Interviewer: Which surface does this nanobody cover on its target, a hydrogenase maturation protease from Bacilli?

Target sequence: MKCQITETGYLQIPSEIAQRYFATGAVIAILDEHDLLIMPVNYVGAGGLILKYRNAKGDRSVLVSELLPDDVDYGPRTVEWDENALALRIPLYVK

Starting nanobody: QVQLQESGGGLVQAGGSLRLSCTVSGRIFDNSLVGWFRQAAGKGREFVAAMILIGGITYHTDSVKGRFTISKDSAKNTMYLQMNSLKPEDTAVYYCAHTSRPTSLREAESYDNWGQGTQVTVSS

Designer: It covers a largely hydrophobic patch of strands and loops with an acidic edge. Every structure and outcome here is computed, and none is measured. Numbering runs sequentially along each chain, without an antibody scheme.

The binder's CDR3 lies along the target's Ile30, Leu31, Asp32 and Glu33. CDR2 covers target Leu37, Met39, Val41, Ala85 and Leu86, while CDR1 reaches target Ile28 and Tyr43.

Interviewer: What does I57T do in CDR2?

Designer: Predicted binding is about the same, so the parent sequence stays. The binder's Ile57 rests against target Met39, Ala85 and Leu86. The smaller, more polar threonine keeps the first two and loses Leu86, apparently at little cost.

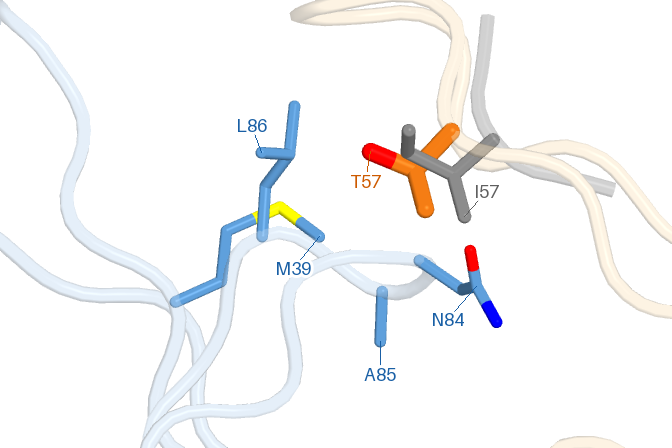
I57T beside target Met39, Ala85 and Leu86, with the old side chain gray, the new one orange and target residues blue. These views use one predicted model apiece and draw its polar contacts as dashes; the text follows the consensus of the predictions, so the two can differ.

Interviewer: And S104M, in CDR3?

Designer: It is predicted to be harmless, but is not kept. Serine only grazes target Ile30 and Leu31. Methionine settles against Leu31, yet that added contact brings no clear benefit.

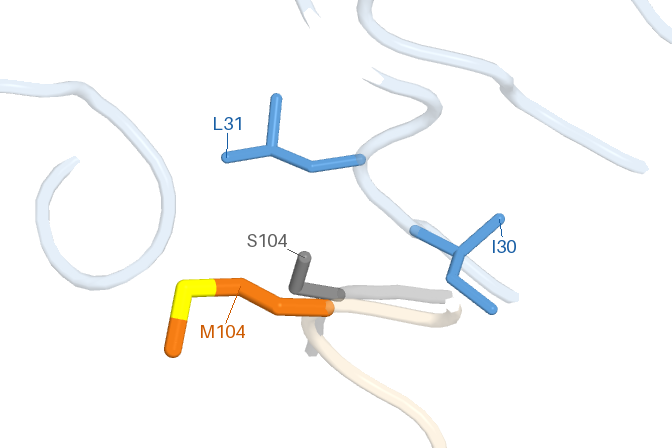
S104M with target Ile30 and Leu31.

Interviewer: How does R101Y fare?

Designer: The modelled interaction is essentially unchanged. The binder's Arg101 has no consistent partner on the target, while tyrosine reaches target Ala46. Trading the charge for a ring against this small loop residue seems an even exchange, and arginine stays.

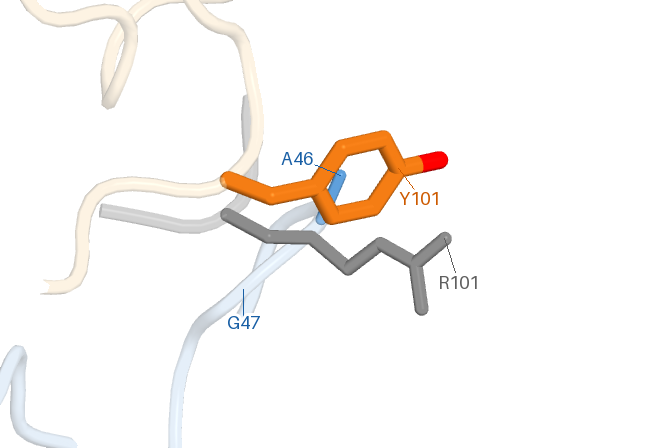
R101Y near target Ala46 and Gly47.

Interviewer: What about R106A?

Designer: It is predicted to bind much more weakly. The binder's Arg106 forms salt bridges with target Asp32 and Glu33 and lies against Glu33. Alanine has neither the charge nor the reach, and the complex can no longer be modelled reliably, which suggests those bridges anchor CDR3.

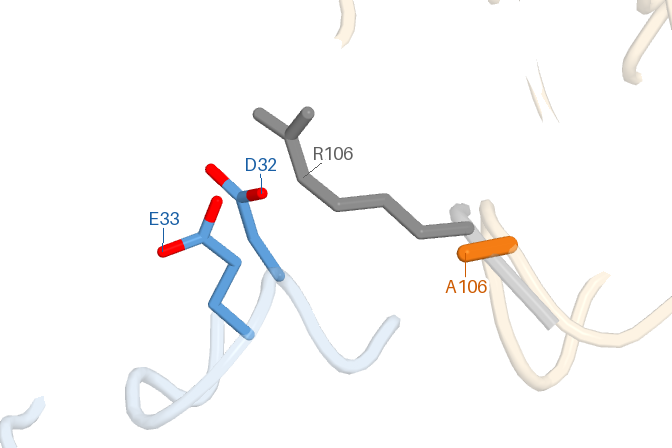
R106A opposite target Asp32 and Glu33.

Interviewer: What happens with G55V in CDR2?

Designer: The modelled interaction gets stronger, and this becomes the parent sequence. Glycine makes no lasting contact, whereas valine brushes target Met39, Pro40 and Val41. The binder's neighboring Ile54 also gains contact with target Tyr43. Valine may add a little hydrophobic cover or restrict the loop to a useful shape.

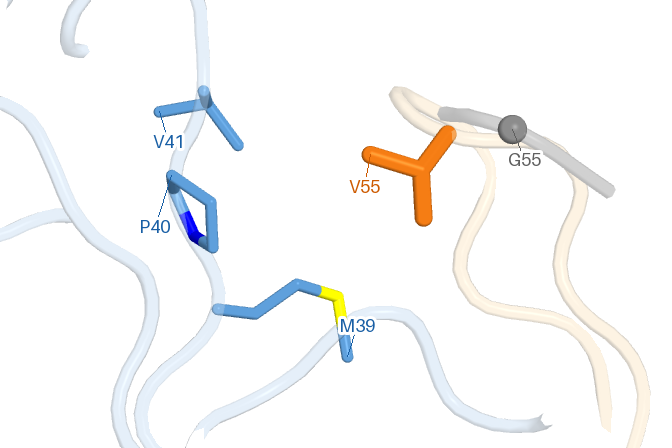
G55V beside target Met39, Pro40 and Val41.

Interviewer: With Val55 in place, what does L105W do?

Designer: The calculation strongly disfavors it. The binder's Leu105 fits against target Ile30 and Asp32, and its backbone hydrogen-bonds to that of target Leu31. Tryptophan yields no dependable binding arrangement, probably because its double ring is too bulky so close to the paired backbones.

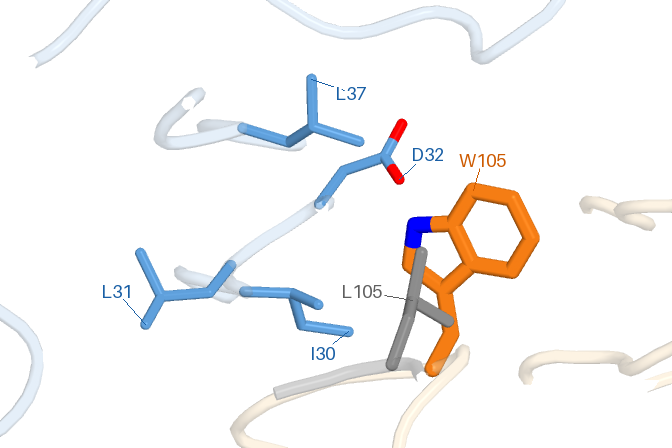
L105W among target Ile30, Leu31, Asp32 and Leu37.

Interviewer: And L105I at the same position?

Designer: This one is predicted to bind more tightly and joins Val55 in the parent sequence. Isoleucine keeps all of leucine's contacts, and the binder's Pro102 regains a contact with target Ile30 seen in the starting design. Isoleucine is the same size as leucine but branches nearer the backbone, which may suit an extended stretch lying along a target strand.

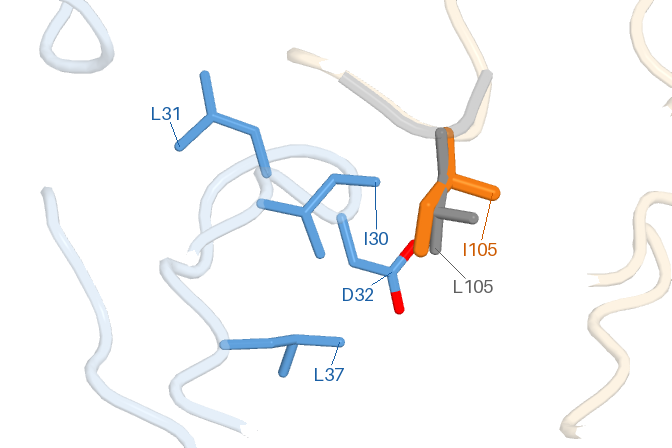
L105I among target Ile30, Leu31, Asp32 and Leu37.

Interviewer: What comes of T103N?

Designer: The predicted effect is neutral, so threonine stays. Both residues touch target Leu67 and make a backbone hydrogen bond to target Leu31, a bond that needs no particular side chain. Elsewhere, the binder's Ile52 gains contact with target Ile30 while its Val55 loses target Met39.

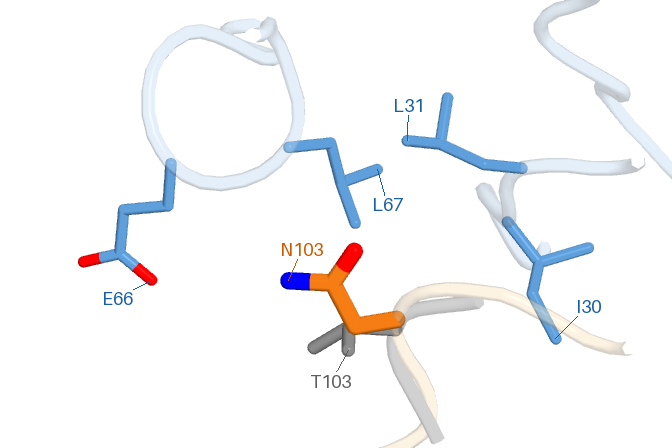
T103N with target Leu31 and Leu67.

Interviewer: How does S104R turn out?

Designer: The modelled interaction gets much weaker. Unlike serine, arginine presses against target Leu31 and hydrogen-bonds to the backbone of target Glu66, Leu67 and Leu68. The binder's Arg101 also gains a salt bridge to target Glu66, and its Tyr59 meets target Asp32. These gains do not explain the result. Partly burying a charge may cost more than the new bonds return.

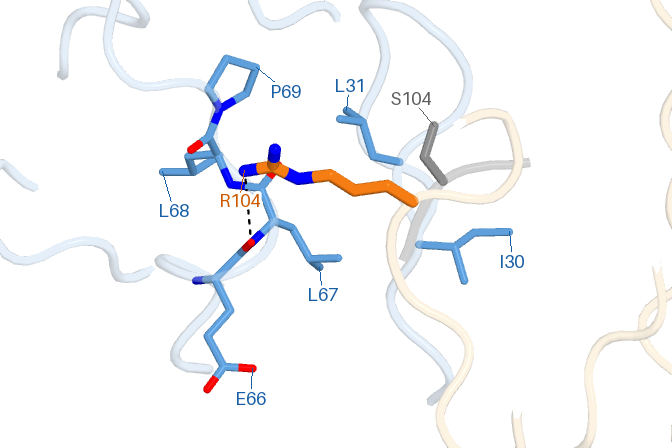
S104R with target Leu31, Glu66, Leu67 and Leu68.

Interviewer: What does the trial of R106H show?

Designer: The predicted effect is negative. Histidine touches target Asp32 and Glu33 and hydrogen-bonds to Asp32, but arginine's salt bridges are gone. A shorter, mostly uncharged side chain seems only a partial substitute at this acidic edge.

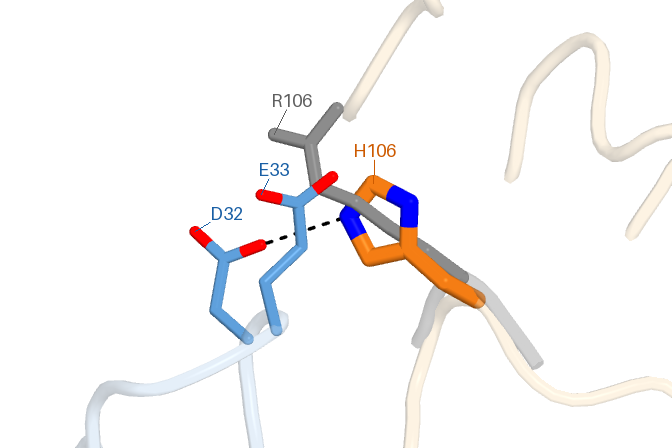
R106H opposite target Asp32 and Glu33.

Interviewer: Back in CDR2, what about Y59E?

Designer: It is predicted to be very harmful. The binder's Tyr59 leans on target Leu37, and with glutamate the binder's placement becomes uncertain. Losing the ring probably removes hydrophobic cover, and the new negative charge may be repelled by target Asp32.

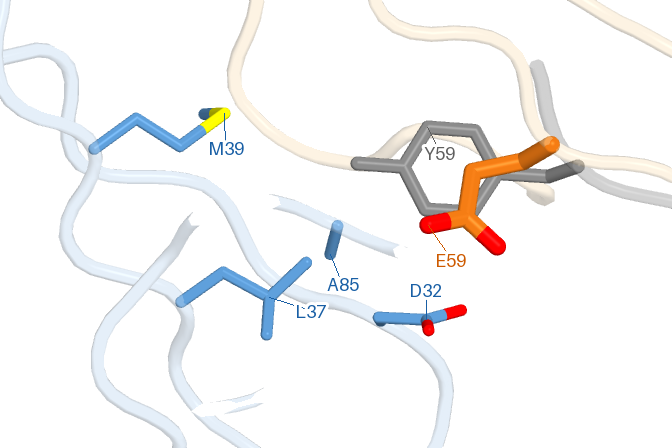
Y59E near target Asp32 and Leu37.

Interviewer: How does S104V compare with the parent sequence?

Designer: It is predicted to bind more weakly. Valine turns serine's light touch on target Leu31 into a fuller contact, as methionine does, so contacts alone do not explain the loss. Since the unbranched methionine is tolerated in an earlier parent sequence, branching close to the backbone may be awkward here.

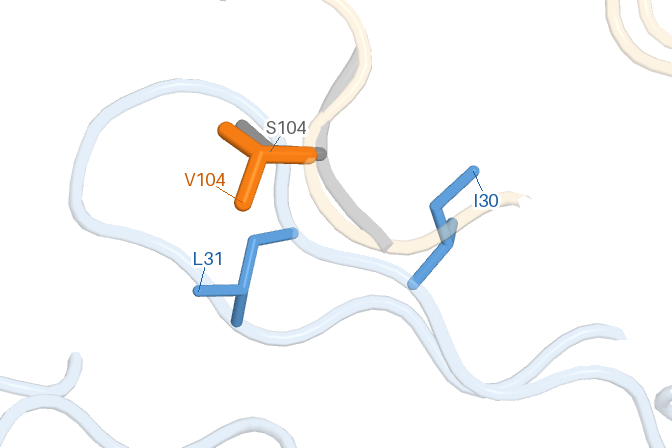
S104V with target Ile30 and Leu31.

Interviewer: And R106Y?

Designer: The modelled interaction weakens sharply, with no trustworthy arrangement of the two proteins. Tyrosine is large but cannot replace arginine's salt bridges to target Asp32 and Glu33. Together with alanine and histidine, it points to a need for positive charge on a long side chain.

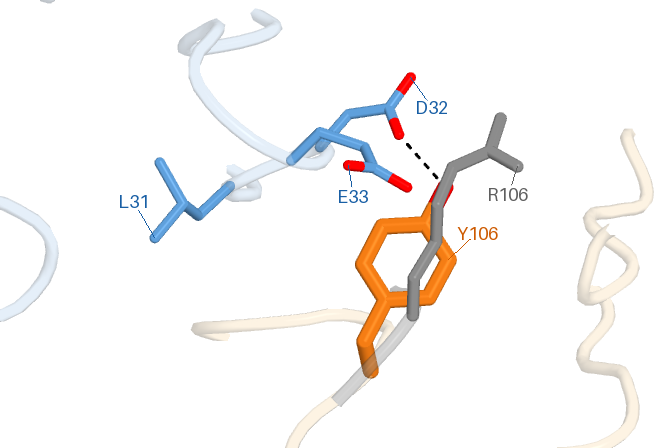
R106Y near target Leu31, Asp32 and Glu33.

Interviewer: What is the effect of T103V?

Designer: The calculation has no real preference, and threonine remains. Valine swaps a hydroxyl for a methyl group while keeping the backbone bond to target Leu31 and the contact with target Leu67. As with asparagine, the backbone seems to matter more than side-chain polarity.

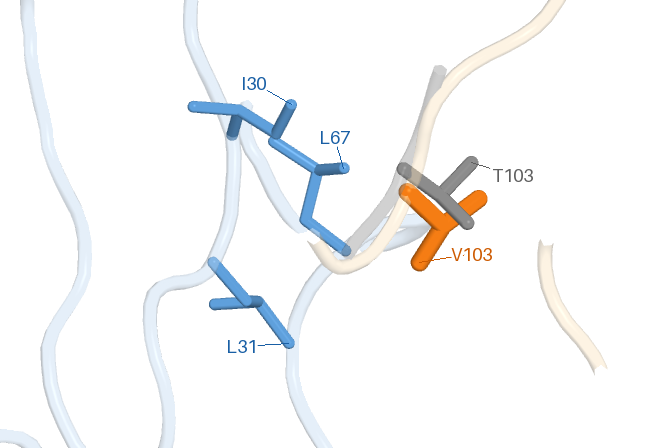
T103V with target Ile30, Leu31 and Leu67.

Interviewer: What about L33V, in the binder's CDR1?

Designer: It is strongly disfavored by the calculation. The binder's Leu33 only skims target Ile30, yet with valine no convincing complex emerges. So faint a contact hardly accounts for that. Leucine may instead support the binding loops from within the nanobody.

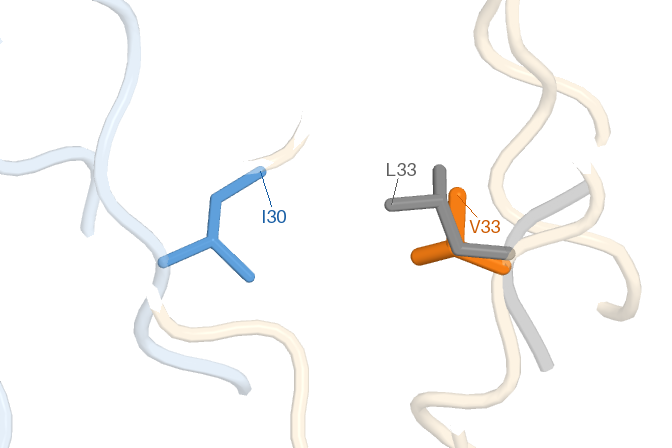
L33V near target Ile30.

Interviewer: What does I57T do now that the parent sequence carries G55V+L105I?

Designer: Here it is predicted to be helpful, and it is carried forward. In this background the binder's Ile57 touches only target Ala85 and Leu86, and threonine keeps both. The binder's Ile52 also gains target Ile30, and its Tyr59 gains target Asp32. The smaller side chain may let CDR2 settle differently, although both added contacts also appear in trials without a predicted gain. The replacement's value seems to depend on the surrounding sequence.

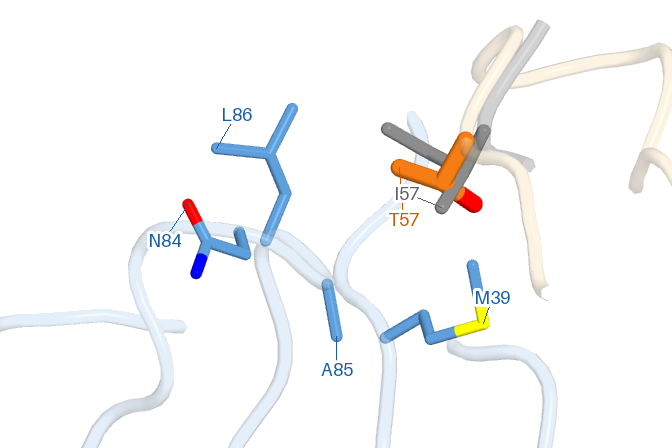
I57T beside target Met39, Ala85 and Leu86.

Interviewer: And Y59D on that parent sequence?

Designer: Predicted binding is far weaker, so tyrosine stays. Its ring now lies against both target Asp32 and Leu37, while aspartate leaves the binding arrangement unresolved. As with glutamate, lost aromatic surface and charge repulsion could both contribute.

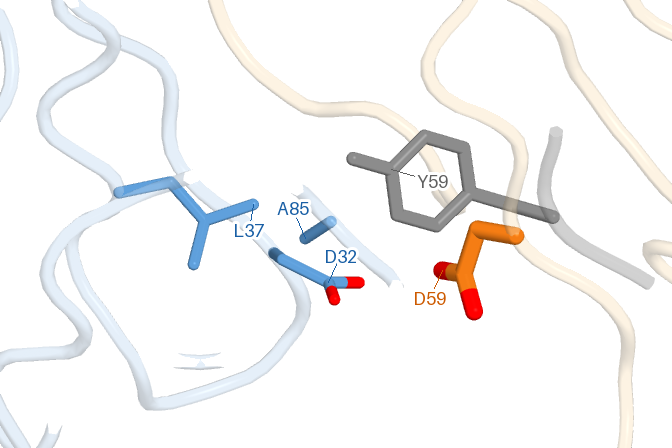
Y59D near target Asp32, Leu37 and Ala85.

Interviewer: Which design comes out best overall?

Designer: The one carrying G55V+I57T+L105I. It is predicted to bind much more tightly than the starting nanobody, and its interface is modelled with confidence.

Final sequence: QVQLQESGGGLVQAGGSLRLSCTVSGRIFDNSLVGWFRQAAGKGREFVAAMILIVGTTYHTDSVKGRFTISKDSAKNTMYLQMNSLKPEDTAVYYCAHTSRPTSIREAESYDNWGQGTQVTVSS

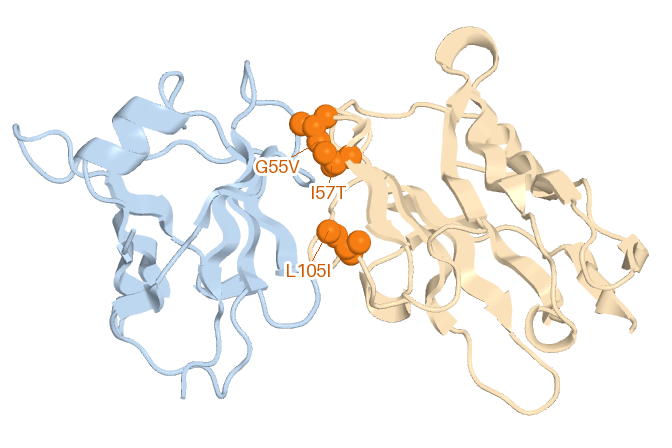
The whole final complex, with the target pale blue, the binder pale orange and the side chains changed by G55V+I57T+L105I as orange spheres.

Interviewer: What does this target want from a binder?

Designer: The predictions favor a CDR3 whose backbone pairs with target Leu31 through binder positions 103 and 105. Position 103 accepts threonine, asparagine or valine. Position 105 does best with isoleucine against target Ile30, and position 106 with arginine facing target Asp32 and Glu33.

In CDR2, they favor tyrosine at 59 over target Leu37, valine at 55 and, with the other kept replacements, threonine at 57 against target Ala85 and Leu86. The binder's Ile52 and Ile54 cover target Ile30, Met39 and Val41, and its Asp30 and Asn31 hydrogen-bond to target Tyr43 and the Ala46 backbone, though these four positions are untested.

The predictions argue against removing the binder's Arg106, shortening its Leu33, or placing an acid at 59, tryptophan at 105, or arginine or valine at 104. Extra contacts alone do not reliably strengthen the modelled interaction.